Biochemist: A histidine stands out at this site, and HPt domains are known for relaying phosphoryl groups through one. Our target is an HPt domain-containing protein from Chloroflexota, possibly just one domain of it, and the design is a 79-residue minibinder.

The target sequence: MEEQAIIDMPTYNELKELMGADFAVELIDTYNIETGALIEQLGQALTSGDVAVFGRCAHSIKSSSASLGALALSQQARELEMMGKANDLTGAGQKVEKLETDFLLVKQFLEELRNEP

The starting binder: MTKDEINMEKILDLFAGPEKMSKEEIKETRKKLLKDFSLEEAKAARHFAVGFGDLYGADVPAYLEVIDEAIAKKEKEAQ

Predicted structure:
Amino acid sequence: MEEQAIIDMPTYNELKELMGADFAVELIDTYNIETGALIEQLGQALTSGDVAVFGRCAHSIKSSSASLGALALSQQARELEMMGKANDLTGAGQKVEKLETDFLLVKQFLEELRNEP
Amino acid sequence: MTKDEINMEKILDLFAGPEKMSKEEIKETRKKLLKDFSLEEAKAARHFAVGFGDLYGADVPAYLEVIDEAIAKKEKEAQ
């Protein structure tokens, strides 16, 4: 059972206060595009067995998700980062599929947030 | 320009330096730029570096070191 919202609103609101609402919108747009690309690269690294690229992609997803308040997604990415660091991608395929599915929910939620007046 | 666009320009300019700067060159040149940042702007730059610096190809540890030094100095000035 998840105890966290898709986006932790206090984290997201803190970002907006620090950077301004218009810049937060541009960060959301960049995040949605770049995270989609990173998840694709993560899958490619899994297939080729490139643990270094796998870990770097997971790290970038972890960091950007945490900054926007997608804390549960960030924790999933952290688990994948640790698997890359351990040089053991056993079982990573199902975790990457779950990350991608949950990212689509995060993306949809962030799109609604960026469109609010 | 709005407040949000001005903050974005300053933050992006901080990370737009020459690709092949040494860590010492990063510290010296970025320290000078950070003098013109408010404390709030320096904190925003730090959040940007942590979350998004990798996406811009930045040497994130070197940038965080100089940003943290600027934040600490600005916080002392605010006491």
């Amino acid at each position: 059972m998840e105890e966290q919202a898709i986006i932790d609103m206090p984290t997201y609101n803190e970002l907006k206060e620090l950077m301004g609402a218009d810049f937060a919108v541009e960060l959301i747009d960049t995040y949605n595009i770049e995270t989609g690309a990173l998840i694709e690269q993560l899958g490619q690294a899994l297939t080729s067995g490139d643990v270094a690229v796998f870990g770097r992609c997971a790290h970038s997803i972890k960091s950007s998700s945490a900054s926007l308040g997608a804390l549960a997604l960030s924790q999933q990415a952290r688990e994948l980062e640790m698997m890359g660091k351990a040089n053991d991608l056993t079982g990573a395929g199902q975790k990457v599929e779950k990350l991608e599915t949950d990212f689509l929910l995060v993306k949809q939620f962030l799109e609604e947030l960026r469109n609010e007046p | 320009m709005t407040k949000d666009e001005i903050n974005m320009e300053k933050i992006l300019d901080l990370f737009a330096g020459p690709e092949k700067m040494s860590k010492e060159e990063i510290k010296e040149t970025r320290k000078k730029l950070l003098k013109d940042f408010s404390l709030e702007e320096a904190k925003a730059a730090r959040h940007f570096a942590v979350g998004f610096g990798d996406l811009y190809g930045a040497d994130v540890p070197a940038y965080l070191e100089v940003i943290d030094e600027a934040i600490a100095k600005k916080e002392k000035e605010a006491q």

Structural biologist: That histidine is the target's H59, on a mostly helical surface. All structures and binding effects here are model predictions, and experiments might show something different.

Biochemist: What does A to M at position 44 of the binder do?

Structural biologist: Predicted binding is essentially unchanged. A44, in the binder's third helix, rests against target L18, and methionine also reaches M19. The extra hydrophobic contact brings no clear benefit, so the starting design remains the running best.

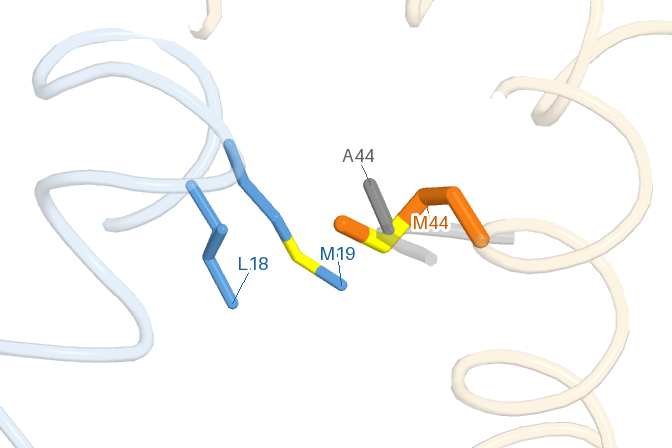
A to M at position 44 beside target L18 and M19, with the old side chain gray, the new one orange and target residues blue. Only one of the repeated predictions is pictured each time, with dashes for its possible hydrogen bonds; the description keeps to bonds found in a majority of the models.

Biochemist: How about D to E at position 4, V to P at 50 and F to L at 52?

Structural biologist: That is a large predicted loss, with no reliable placement on the target. D4 makes no consistent contact and V50 only grazes target S63, but F52 lies against target L27, S64, S67 and L68. Leucine may fill that space poorly, and proline may disrupt the third helix; this mutant cannot separate the causes.

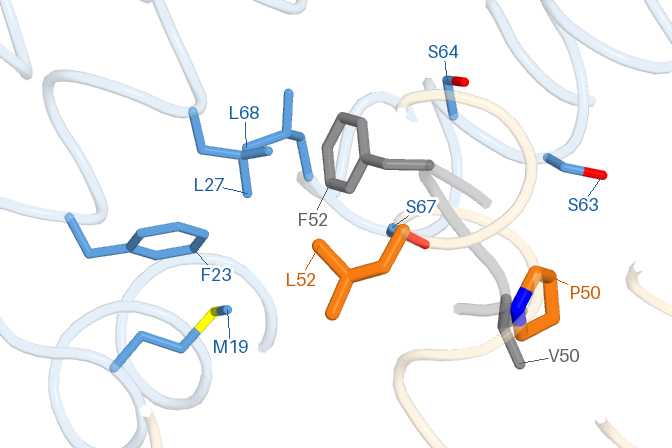
F to L at position 52 and V to P at 50, with target residues including L27, S63, S64 and L68.

Biochemist: And D to K at position 4 with L to A at 55?

Structural biologist: The mutant is a poorer predicted binder, and its position on the target is uncertain. L55, in the third helix, packs against target E34, so shortening it plausibly removes useful surface. The charge reversal at position 4, in the first helix, could also contribute.

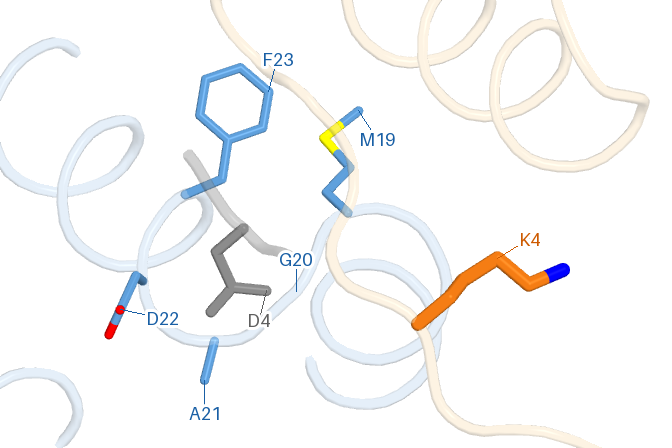
D to K at position 4 near target G20, A21 and D22, with the mutant overlaid on the earlier pose.

Biochemist: What comes of M to K at position 8?

Structural biologist: A large predicted gain, making this the running best. Like methionine, lysine packs on target F23 from the first helix, but it adds a salt bridge to E26. Its hydrocarbon stem and charged tip seem well suited to an aromatic ring beside an acid. Binder I11 also gains contact with F23, and binder Y56 a hydrogen bond to target T30.

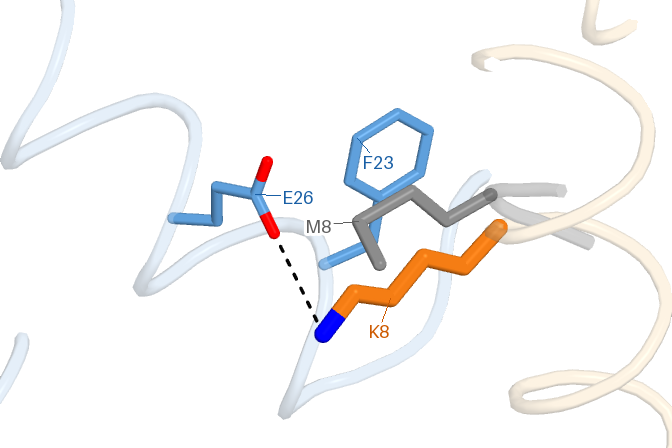
M to K at position 8, with target F23 and E26.

Biochemist: What about G to L at position 51?

Structural biologist: It is predicted to weaken binding sharply, and no dependable pose emerges. G51, in the third helix, makes a backbone-to-backbone hydrogen bond with target S64. So close an approach probably leaves no room for a leucine side chain. Glycine stays.

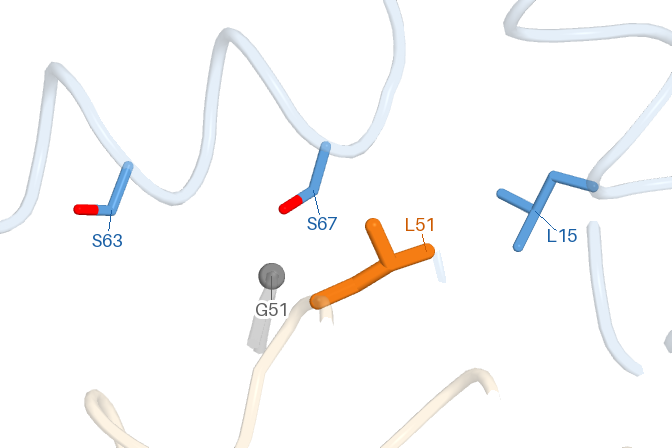
G to L at position 51, with target L15, S63 and S67.

Biochemist: Take N to I at position 7, R to G at 30 and H to Y at 47.

Structural biologist: This is a much better predicted binder, and all three substitutions enter the running best. In the third helix, H47 packs on target L18 and M19; tyrosine adds L15 and S67, with a hydrogen bond to the S67 backbone. I7 brushes L18 and M19, where asparagine had no steady contact, while position 30, in the second helix, has none either way. Binder I11 picks up target M19 and L55 picks up Y31, though F52 loses S64. Broader hydrophobic coverage may help, but no single substitution can take the credit.

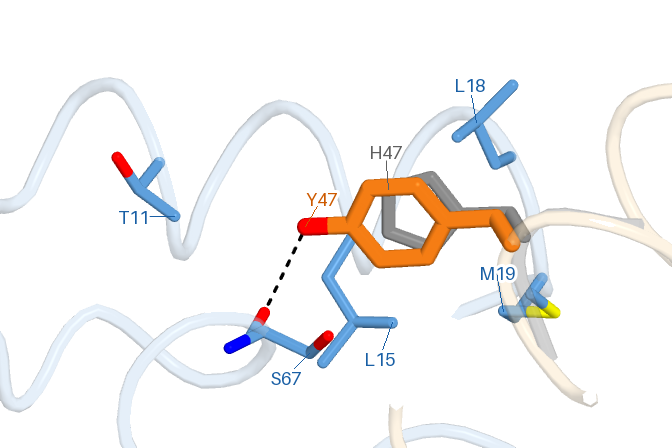
H to Y at position 47, with target residues including L15, L18, M19 and S67.

Biochemist: Then P to A at position 18 with Y to S at 47?

Structural biologist: The pair is predicted to strengthen binding and becomes the running best. Serine gives up the tyrosine's packing and hydrogen bond, only skimming target L18 and M19. Binder position 18 sits in a loop, with no steady target contact before or after. F52 regains target S64, while I11 loses M19. The contacts don't readily explain the gain, but the tyrosine appears dispensable.

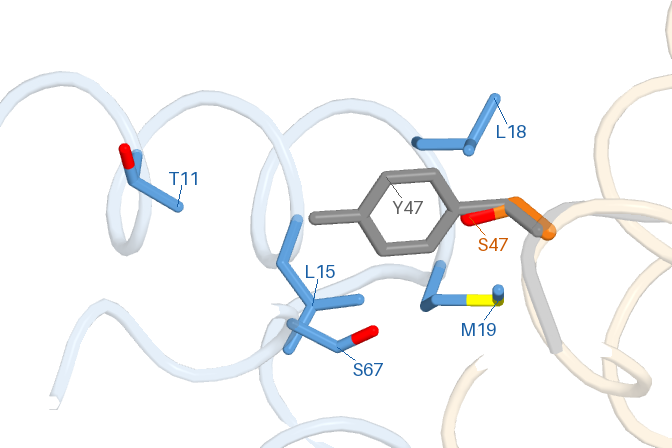
Y to S at position 47, with target residues including L15, L18, M19 and S67.

Biochemist: How does G to Y at position 51 fare with L to Q at 55?

Structural biologist: It gives a large predicted loss and cannot be placed with confidence. Tyrosine likely crowds the backbone contact with target S64, as leucine seems to. Glutamine also puts a polar group where L55 packs against target Y31, E34 and S64, so either could be responsible.

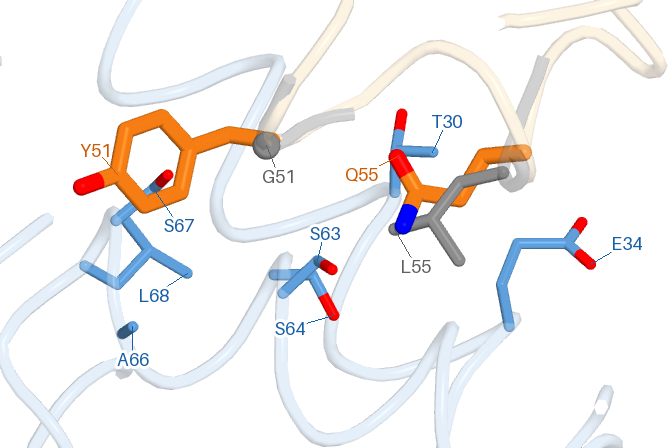
L to Q at position 55 and G to Y at 51, overlaid on the earlier pose, with target residues including E34, S64 and S67.

Biochemist: And I to F at position 11 with G to L at 51?

Structural biologist: A far poorer predicted binder, again without a trustworthy pose. I11 normally sits against target F23. Since leucine at 51 is already damaging alone, we learn little about phenylalanine at 11.

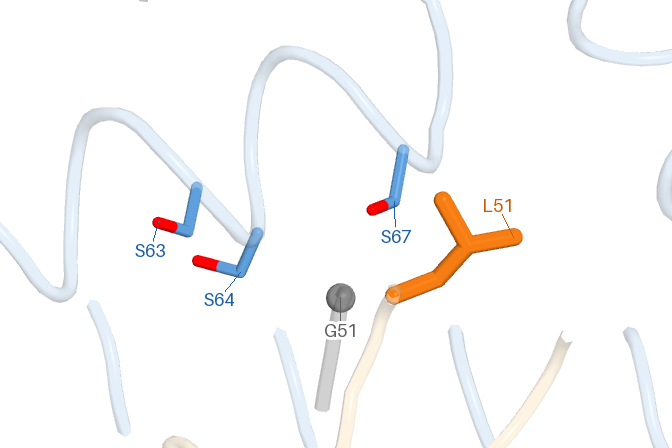
G to L at position 51, with target S63, S64 and S67.

Biochemist: What follows from A to G at position 44 and D to S at 54?

Structural biologist: Binding is predicted to weaken greatly. Glycine keeps only a faint touch on target L18 and M19, and may loosen the third helix. Further along that helix, serine retains D54's hydrogen bond to target S60 but not its packing. Binder F52 loses L15, and L55 loses Y31 and S64. Binder D4 gains a hydrogen bond to the target's A21 backbone and F48 reaches M19, but binder E5 comes near the like-charged target D22. The whole interface seems to shift unfavorably.

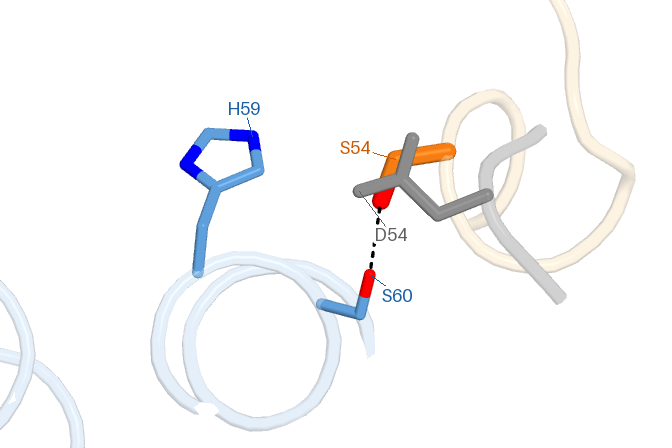
D to S at position 54, with target H59 and S60.

Biochemist: What about F to S at position 52?

Structural biologist: That alone brings a large predicted loss, leaving the binding mode unresolved. In the running best, the ring nestles among target L15, L27, S64, S67 and L68. A small polar serine presumably leaves this leucine-lined space unfilled.

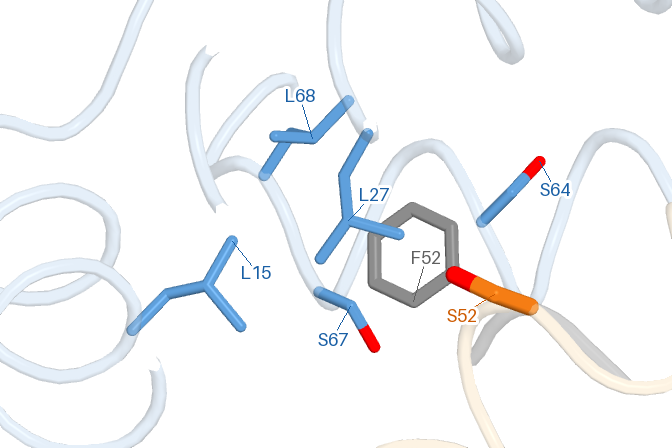
F to S at position 52, overlaid on the earlier pose, with target L15, L27, S64, S67 and L68.

Biochemist: Consider K to R at position 8, S to L at 47 and F to V at 48.

Structural biologist: The result is a much poorer predicted binder. Arginine preserves the contact with target F23 and the salt bridge to E26. Valine, however, loses F48's packing on F23 and L27, and joins L47 and A44 against target M19. Binder F52, L55 and Y56 each lose a contact too. I suspect the missing ring, though it isn't isolated.

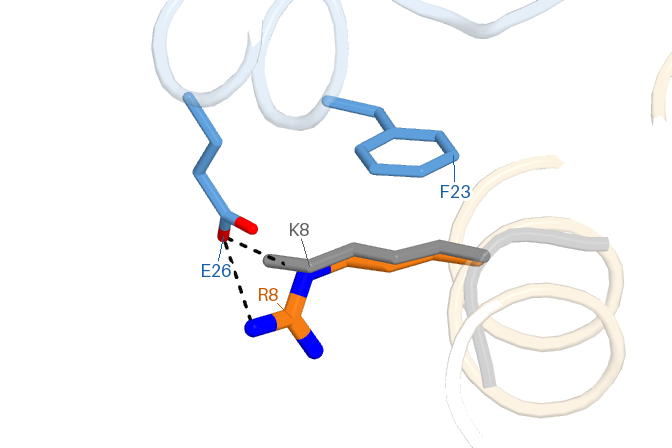
K to R at position 8, with target F23 and E26.

Biochemist: And I to L at position 7?

Structural biologist: There is no appreciable predicted change. Isoleucine grazes target L18, and leucine grazes L18 and M19. Such light contact probably makes shape unimportant here, and the running best keeps I7.

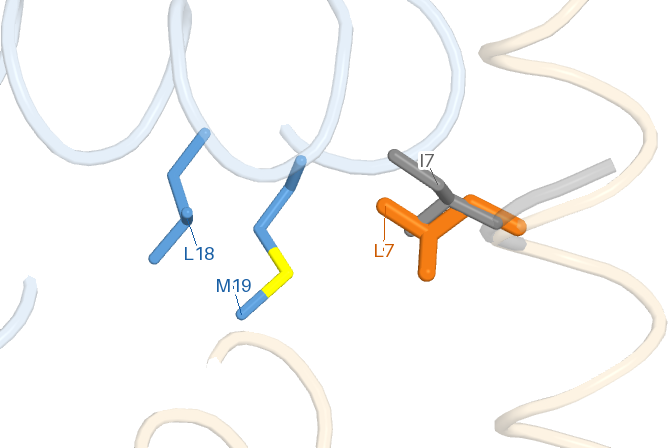
I to L at position 7, with target L18 and M19.

Biochemist: How about K to N at position 8, A to E at 44 and Y to N at 56?

Structural biologist: Together they cause a large predicted loss, with no convincing pose. N8 lacks the charge for the salt bridge to target E26, and E44 brings an acid toward hydrophobic target L18. N56 removes a third-helix tyrosine that packs on target L27 and T30 and hydrogen bonds to T30. Any of these could hurt.

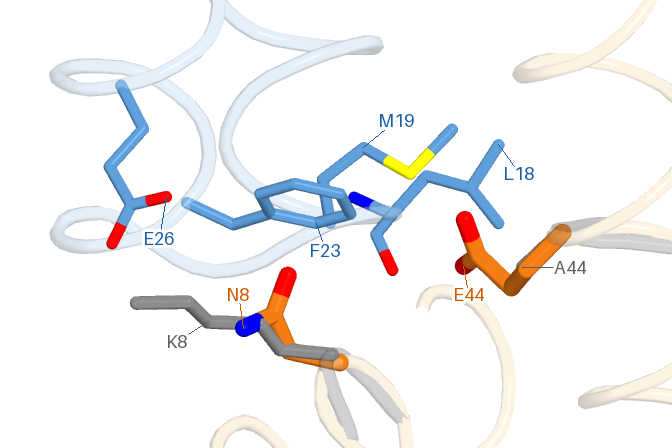
K to N at position 8 and A to E at 44, overlaid on the earlier pose, with target L18, M19, F23 and E26.

Biochemist: What of D to L at position 4, L to G at 55 and Y to D at 56?

Structural biologist: They are predicted to weaken binding severely, and the placement is unreliable. In the running best, D4 rests on the target's loop residue G20. The likelier cause is losing two neighboring side chains that cover target L27, T30, Y31 and E34, with aspartate added near an acidic surface.

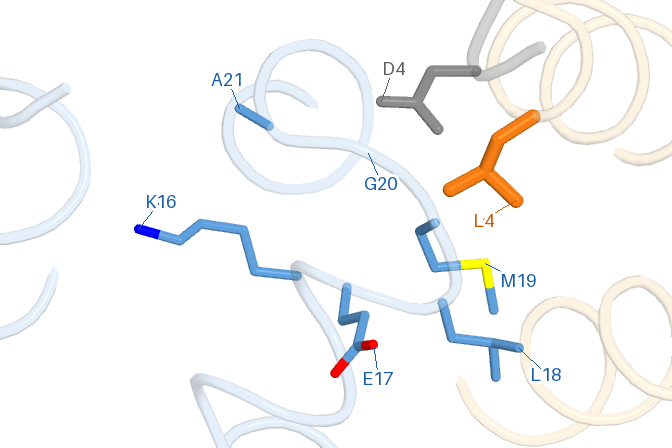
D to L at position 4, overlaid on the earlier pose, with target residues including M19, G20 and A21.

Biochemist: And I to W at position 11?

Structural biologist: The predicted loss is large. Tryptophan packs on target M19 in place of F23, and binder L12 loses F23 too, while I7 and F48 gain M19. The bulky ring seems to displace the first helix from F23.

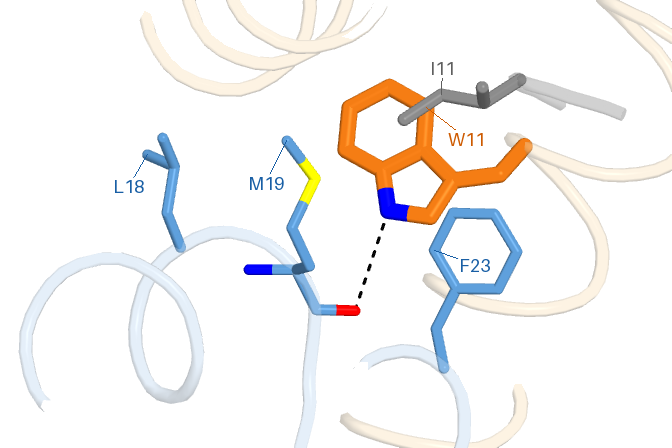
I to W at position 11, with target L18, M19 and F23.

Biochemist: What does A to L at position 44 do?

Structural biologist: Predicted binding stays about level. Like methionine, leucine keeps target L18 and adds M19, suggesting that extra hydrophobic bulk is tolerated without reward. Alanine stays.

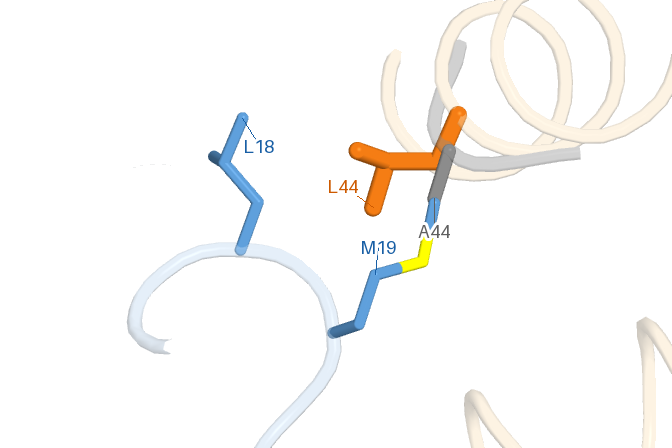
A to L at position 44, with target L18 and M19.

Biochemist: And F to I at position 48 with G to L at 51?

Structural biologist: That mutant is a far poorer predicted binder, lacking a credible pose. Isoleucine removes the ring that meets target F23 and L27, but crowding at position 51 could explain the outcome by itself.

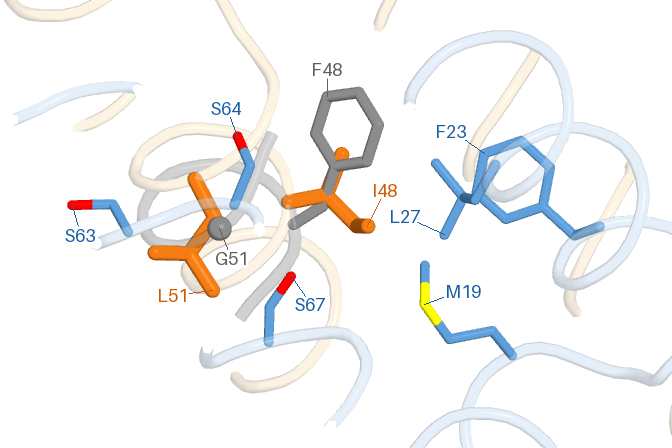
F to I at position 48 and G to L at 51, with target residues including F23, L27 and S64.

Biochemist: Which design comes out best overall?

Structural biologist: The one carrying I7, K8, A18, G30 and S47. It is a much better predicted binder than the start, with a confidently modelled interface.

Its sequence: MTKDEIIKEKILDLFAGAEKMSKEEIKETGKKLLKDFSLEEAKAARSFAVGFGDLYGADVPAYLEVIDEAIAKKEKEAQ

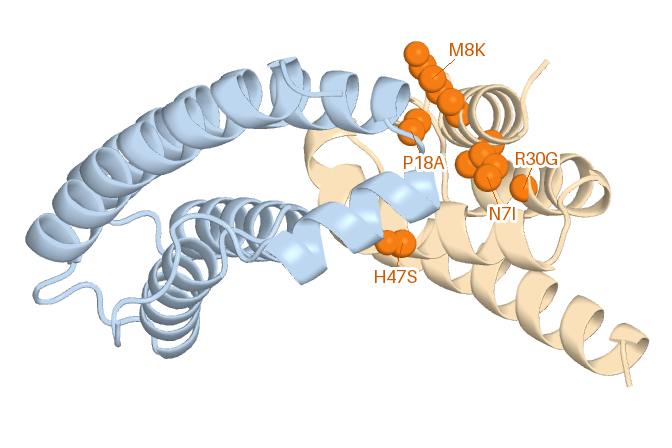
The final complex, with the target pale blue, the binder pale orange and side chains that differ from the start as orange spheres.

Biochemist: So what does this target want from a binder?

Structural biologist: The predictions favor hydrophobic packing with well-placed polar partners. Single substitutions make the clearest case for lysine at binder position 8 beside target F23 and E26, a moderate hydrophobe like isoleucine at 11 against F23, glycine at 51 against S64, and phenylalanine at 52 among the target's leucines.

Combined substitutions suggest, less firmly, keeping the binder's F48 on F23 and L27, D54 on S60, L55 on Y31 and E34, and Y56 on L27 and T30. Positions 7 and 44 accept more than one hydrophobe, and 47 can be small. The predictions argue against bulk at 51, tryptophan at 11, a small polar residue at 52, and trading the packing around F23 and L27 for contact with M19.